# Shaping a minibinder against a metallo-hydrolase

A phenylalanine in a loop, right beside a methionine, is the landmark of this site on an MBL fold metallo-hydrolase from Bacillaceae. Facing it is a helical minibinder of 87 residues.

Target sequence: DLTPIHTPGHSPGHVVYYHEKDRVLIGGDLFMSKKGQLKRPIAMFTANMEEAVESAGIVKELKPKVVSICHGCDVEEPHKQIDKYLAQFSLNYNIF

Starting binder: SRGRALALQDRIISILLRAMQRVDQDMARQLRAWRRANPGRVDQLVAPNFLELVEVLEDEADPEDREVFRLLREARREIRRLRRALQ

Modelled complex:
């Protein structure tokens, strides 16, 4: 039972998949990661970074046990760091 | 000059594609797509963007694959030259 969730930004059609039973978010290119920390997706390959960062907010709602990441290690309980992540890229900052 | 910067960029992309072929073919595909979509683009963001790709590859690569790390050191040298050429 994978639930598709539209998460535009990296590409206009970017989608993640949530497995509710195991609480696993298959994050694709929604994030990168390094040493257990969420990082923004690769800038060169991201169509709209502000939109991608806004899409990442779904982690606050889902609170998955783990998010799998295409370019980086899995990150456990990503909701614990998501407010810090989003604050770095809030709508009040035009960071690219 | 712009011509020098474009030549450095082409060299950097070639080096990165060789490293990507060994480490992350999806990144290679995306870099080739970027090249096609951005002909002649050379601006102040290109060098930091290439450096980000190097850092991702360093994190993903098999630490025993000495050829990849040789290529990434070469890429870093060329990226420094590109940054200076764009100043």

All structures and changes in binding described here come from computation, not experiment.

The target's Phe45 shares its loop with Ile42, Ala43 and Met44. His10, Asp29 and His71 also lie in loops, while Met32 and Lys34 lie in strands. Every mutation is in the binder, and each mutant is compared with the baseline, the best design so far.

## Q30I and D59E

What happens with Q30I in helix 2 and D59E in helix 3? Predicted binding is greatly reduced. The binder's Gln30 rests against the target's Phe45, and its Asp59 against the target's Lys34, but the mutant cannot be placed reliably. Losing the polar amide or lengthening the acid could be responsible.

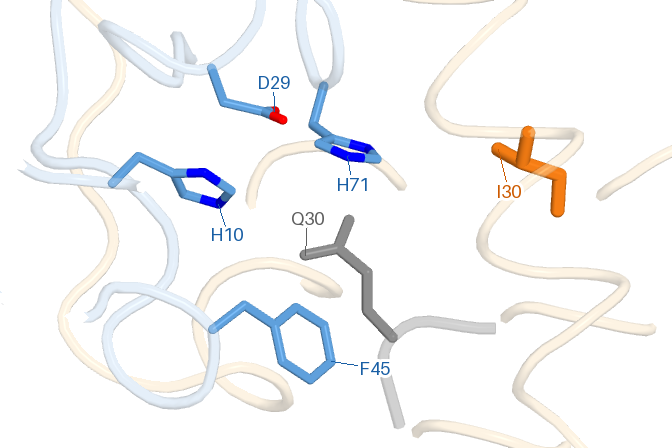
Q30I overlaid on the baseline pose near target His10, Asp29, Phe45 and His71, with the old side chain gray, the new one orange and target residues blue. Each close-up shows one of several predicted models, with close polar atoms joined by dashes; the description keeps to bonds found in a majority of the models.

## Q30W and W34M

How do Q30W and W34M, both in helix 2, fare? The mutant is a far poorer predicted binder. In the baseline, Gln30 and Trp34 cover the target's Phe45 and Met44 respectively. Shifting the large ring a turn along the helix may spoil that fit, though no dependable pose shows how.

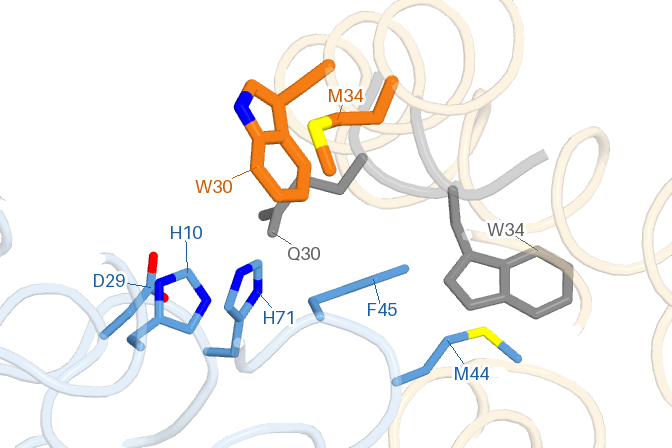
Q30W and W34M overlaid on the baseline pose near target Asp29, Met44, Phe45 and His71.

## M27Q and E60D

What about M27Q in helix 2 with E60D in helix 3? Predicted binding is weaker. The binder's Met27 only grazes the target's Ile42, Phe45 and His71, whereas Gln27 settles against the latter two. Asp60 keeps the hydrogen bond that Glu60 makes to target His71. These contacts do not explain the loss.

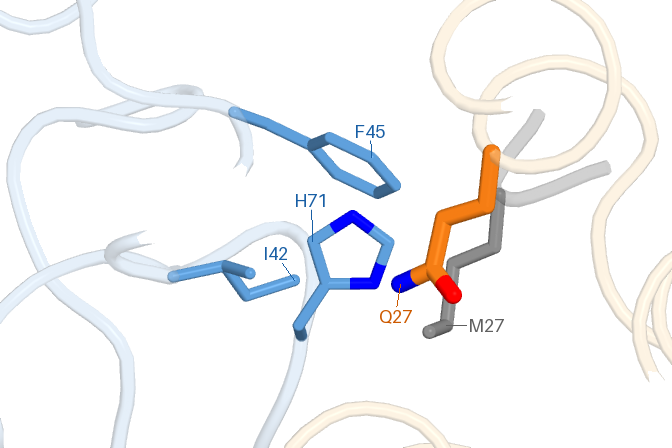
M27Q beside the target's Ile42, Phe45 and His71.

## L31K and L53F

What follows from L31K in helix 2 and L53F in helix 3? Predicted binding drops sharply. Both binder leucines lie against the target's Phe45, and Leu53 also meets its Met44. The mutant's position is uncertain, but a charge on this greasy patch or a bulkier ring could each disturb it.

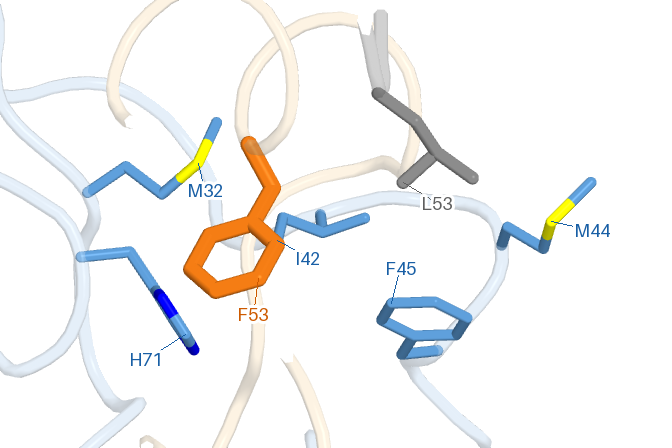
L53F overlaid on the baseline pose near target Ile42, Met44 and Phe45.

## L31M and N49W

How does the binder respond to L31M in helix 2 and N49W in helix 3? Predicted binding is improved, and this mutant becomes the baseline. Met31 reaches the target's Met44 as well as Phe45, while Trp49 offers Met44 a broader nonpolar face than asparagine does.

Nearby, binder Trp34 gains target Phe45, and Leu53 trades Met44 for Ile42. Binder Glu52 gives up its contact with target Ile42 and its salt bridge to Arg40. Better hydrophobic coverage plausibly outweighs these losses, though neither mutation can be credited alone.

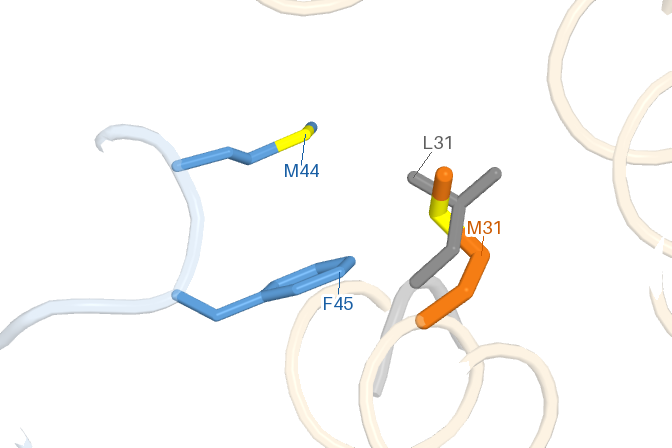
L31M beside the target's Met44 and Phe45.

## L53F

What does L53F do by itself in helix 3? Predicted binding is much weaker. Phe53 keeps the leucine's contacts with target Ile42 and Phe45 and adds Met44, and binder Met27 now leans on Phe45. However, hydrogen bonds vanish between binder Gln30 and target His10, and between binder Glu52 and the target's Ala43 backbone. The ring may nudge these polar partners out of alignment, so extra contact need not mean a better fit.

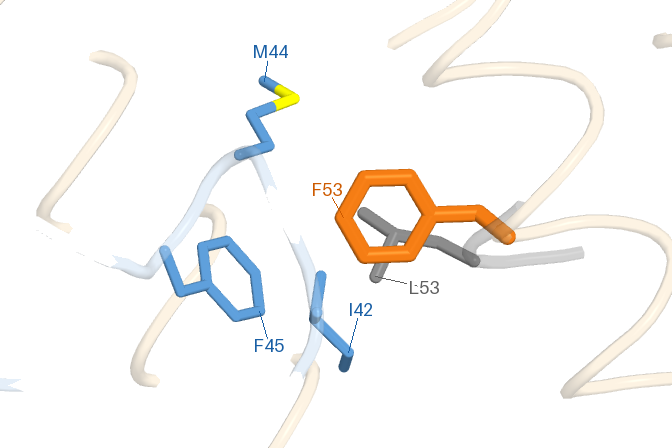
L53F beside the target's Ile42, Met44 and Phe45.

## D24S and Q30Y

What comes of D24S, in the loop before helix 2, together with Q30Y in that helix? The result is a much poorer predicted binder, with no trustworthy pose. In the baseline, Asp24 and Gln30 both hydrogen-bond to the target's His71, and Gln30 also bonds to His10 and touches Phe45. A shorter loop residue or a rigid ring might upset this network.

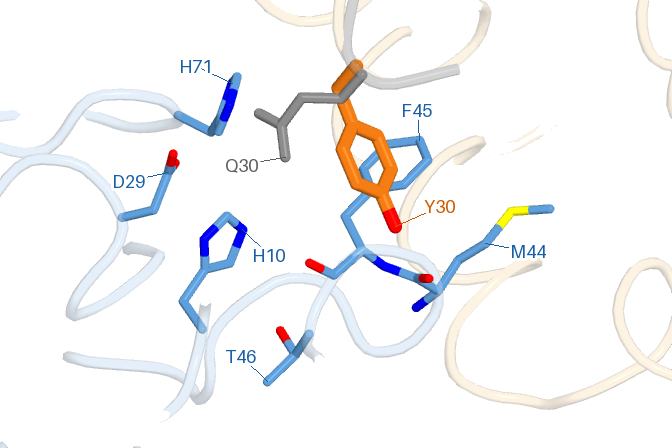
Q30Y overlaid on the baseline pose near target His10, Asp29, Phe45 and His71.

## D24E and E52L

And D24E in the loop, paired with E52L in helix 3? Predicted binding falls steeply, and the modelled placement is unreliable. Leucine's side chain cannot replace the hydrogen bond from binder Glu52 to the target's Ala43 backbone. Glutamate keeps the charge of Asp24 but changes its reach toward target His71. Either could matter.

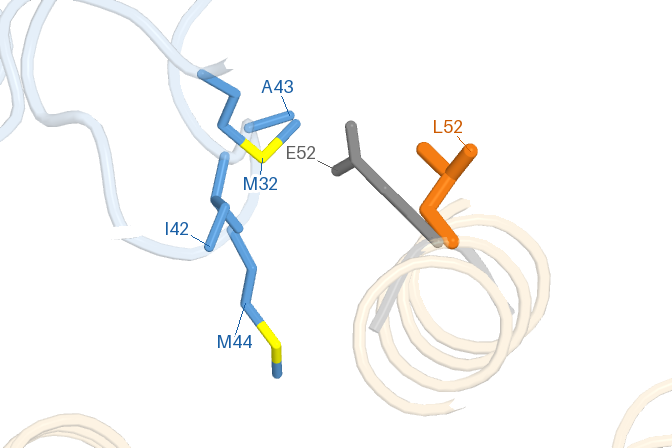
E52L overlaid on the baseline pose near target Met32, Ile42, Ala43 and Met44.

## D24N and L53Y

How does D24N in the loop combine with L53Y in helix 3? Predicted binding is far weaker, with no clear docking arrangement. Asparagine could in principle keep Asp24's hydrogen bond to target His71. Tyrosine is the likelier culprit, since it brings a ring to Leu53's place against target Ile42 and Phase-matching Phe45, where phenylalanine alone is already costly.

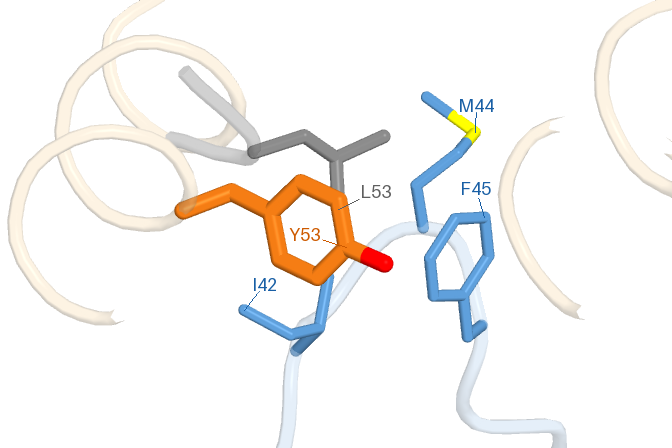
L53Y beside the target's Ile42, Met44 and Phe45.

## F50W and E52D

What is the effect of F50W and E52D, both in helix 3? They greatly reduce predicted binding. Trp50 lies against the target's Met44 just as Phe50 does, but Asp52 makes no lasting contact with the target. The shorter acid probably cannot reach the target's Ala43 backbone, although the larger ring may also carry a cost.

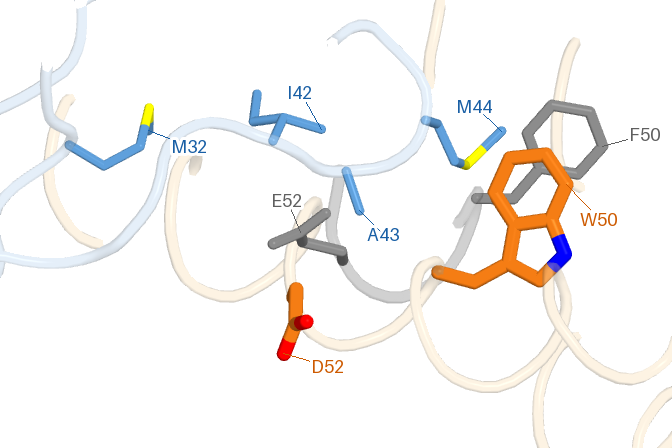
E52D and F50W beside the target's Met32, Ile42, Ala43 and Met44.

## M31K and V56F

Where do M31K in helix 2 and V56F in helix 3 lead? Predicted binding is much reduced, and the pose is in doubt. The baseline's Met31 covers the target's Met44 and Phe45, an unwelcoming surface for a charged lysine. Its compact Val56 sits against the target's Met32, where a ring may not fit.

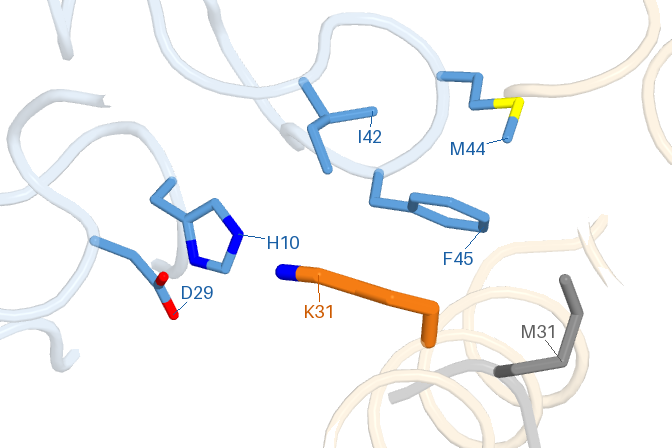
M31K near the target's Ile42, Met44 and Phe45.

## M31R and L53I

What happens with M31R in helix 2 and L53I in helix 3? This is a far poorer predicted binder, lacking a credible pose. Arginine again puts a charge where binder Met31 meets target Met44 and Phe45. Isoleucine branches nearer the backbone than Leu53, which could alter the fit against target Ile42 and Phe45. The two effects cannot be separated.

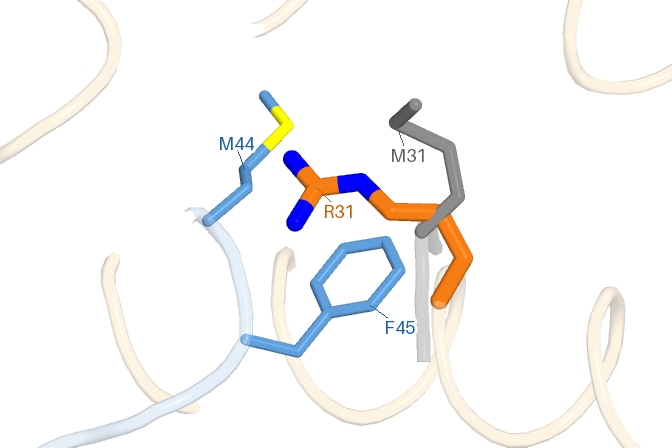
M31R overlaid on the baseline pose near target Met44 and Phe45.

## M27L and Q30K

What do M27L and Q30K do in helix 2? Predicted binding is stronger, so both carry forward into a new baseline. Leu27 touches the target's Phe45 in addition to His71, which Met27 already meets. Lys30 keeps the glutamine's contact with target Phe45 and hydrogen bond to His10, and trades its bond to His71 for a salt bridge with Asp29. Binder Glu60 now hydrogen-bonds to target His71.

Lysine seems suited to this border, offering a carbon chain to the ring and a positive tip to the acid. Leucine may share the credit.

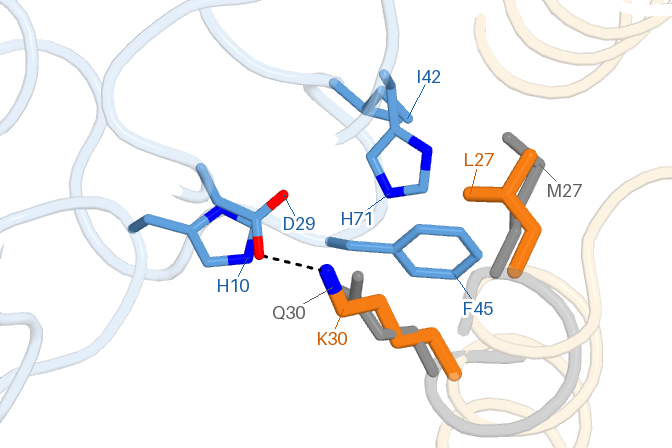
Q30K and M27L beside the target's His10, Asp29, Phe45 and His71.

## D26Y and L27A

How do the helix 2 neighbors D26Y and L27A fare? Predicted binding weakens greatly. Binder Asp26, although close to the like-charged target Asp29, touches and hydrogen-bonds to target His71, whereas Tyr26 holds no stable contact. Ala27 only brushes target Phe45 and loses the leucine's contact with His71.

Binder Lys30 also loses its salt bridge, and Trp34 leaves target Phe45. Binder Glu52 regains target Arg40, apparently too little to offset a loosened helix 2.

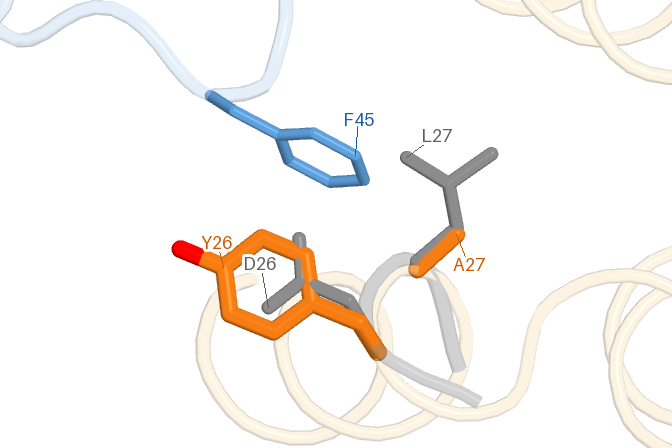
D26Y and L27A near target Phe45, with the baseline binder overlaid on the mutant's pose.

## D24S

What does the loop mutation D24S do alone? It gives a better predicted binder, which becomes the baseline. Ser24 loses the aspartate's hydrogen bond to target His71 and only skims that residue, while binder Glu60 now nestles against it. The contacts do not fully explain the gain, but removing an acid near binder Asp26 and Glu60 may ease repulsion. The result also points to Q30Y as the problem in the earlier pairing, albeit on a different baseline.

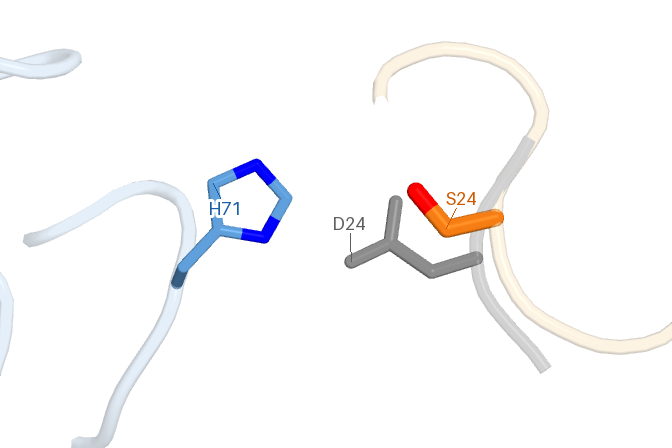
D24S beside the target's His71.

## D26Y and L27V

What if D26Y is paired with L27V in helix 2? Predicted binding is far weaker, and the mutant finds no convincing position. Tyrosine again replaces the Asp26 that bonds to target His71, while valine has less reach than Leu27 toward target Phe45 and His71. Both D26Y mutants also shrink residue 27, so the blame remains unassigned.

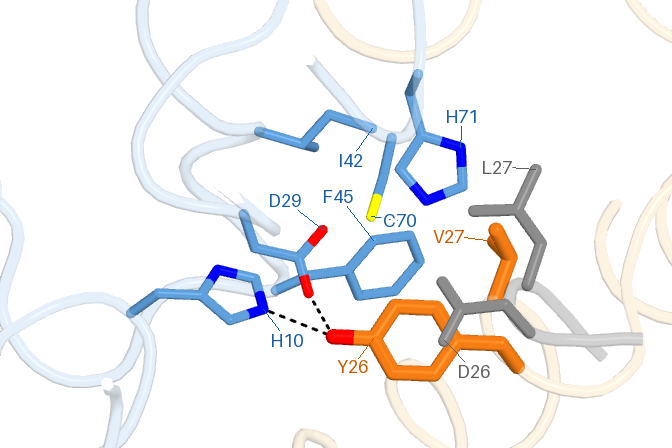
D26Y and L27V near the target's Asp29, Phe45 and His71.

## E52Y and L53M

What do E52Y and L53M bring to helix 3? Predicted binding is reduced. Tyr52 keeps the glutamate's contact with target Met32 but loses the hydrogen bond to the Ala43 backbone. Met53 meets target Ile42 and Phe45 as leucine does. The missing bond is a plausible cause, though methionine may also fit less well.

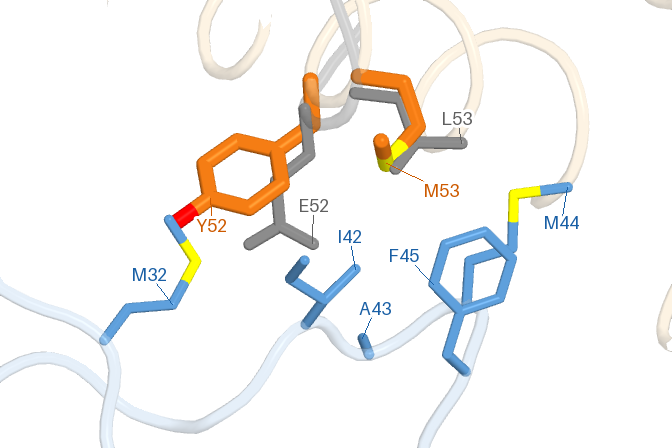
E52Y and L53M beside the target's Met32, Ile42, Ala43 and Phe45.

## What this target wants from a binder

The best design carries D24S, M27L, Q30K, L31M and N49W. It is a far better predicted binder than the start, and its interface is modelled with confidence.

Final binder: SRGRALALQDRIISILLRAMQRVSQDLARKMRAWRRANPGRVDQLVAPWFLELVEVLEDEADPEDREVFRLLREARREIRRLRRALQ

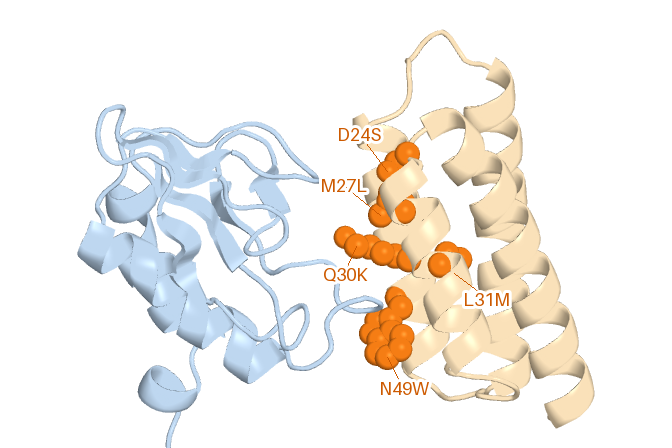
The final complex, with the target pale blue, the binder pale orange and side chains that differ from the start as orange spheres.

The predictions favor nonpolar coverage of the target's loop from Ile42 to Phe45. Binder Leu27, Met31 and Leu53 provide aliphatic contacts, while Trp34, Trp49 and Phe50 surround target Met44 with rings. Binder Val56 covers target Met32.

Around that patch, they favor polar side chains of the right reach. Binder Lys30 pairs with target Asp29, and Asp59 with target Lys34. Binder Glu52 hydrogen-bonds to the target's Ala43 backbone, while Asp26 and Glu60 bond to target His71. At binder position 24, a small neutral serine is preferred to aspartate.

The clearest thing to avoid is an aromatic ring at binder position 53. The predictions also disfavor positive charge at 31, rings or isoleucine at 30, replacing Glu52, and tyrosine at 26 with a smaller residue at 27. These latter warnings come from paired mutations, so they are less certain.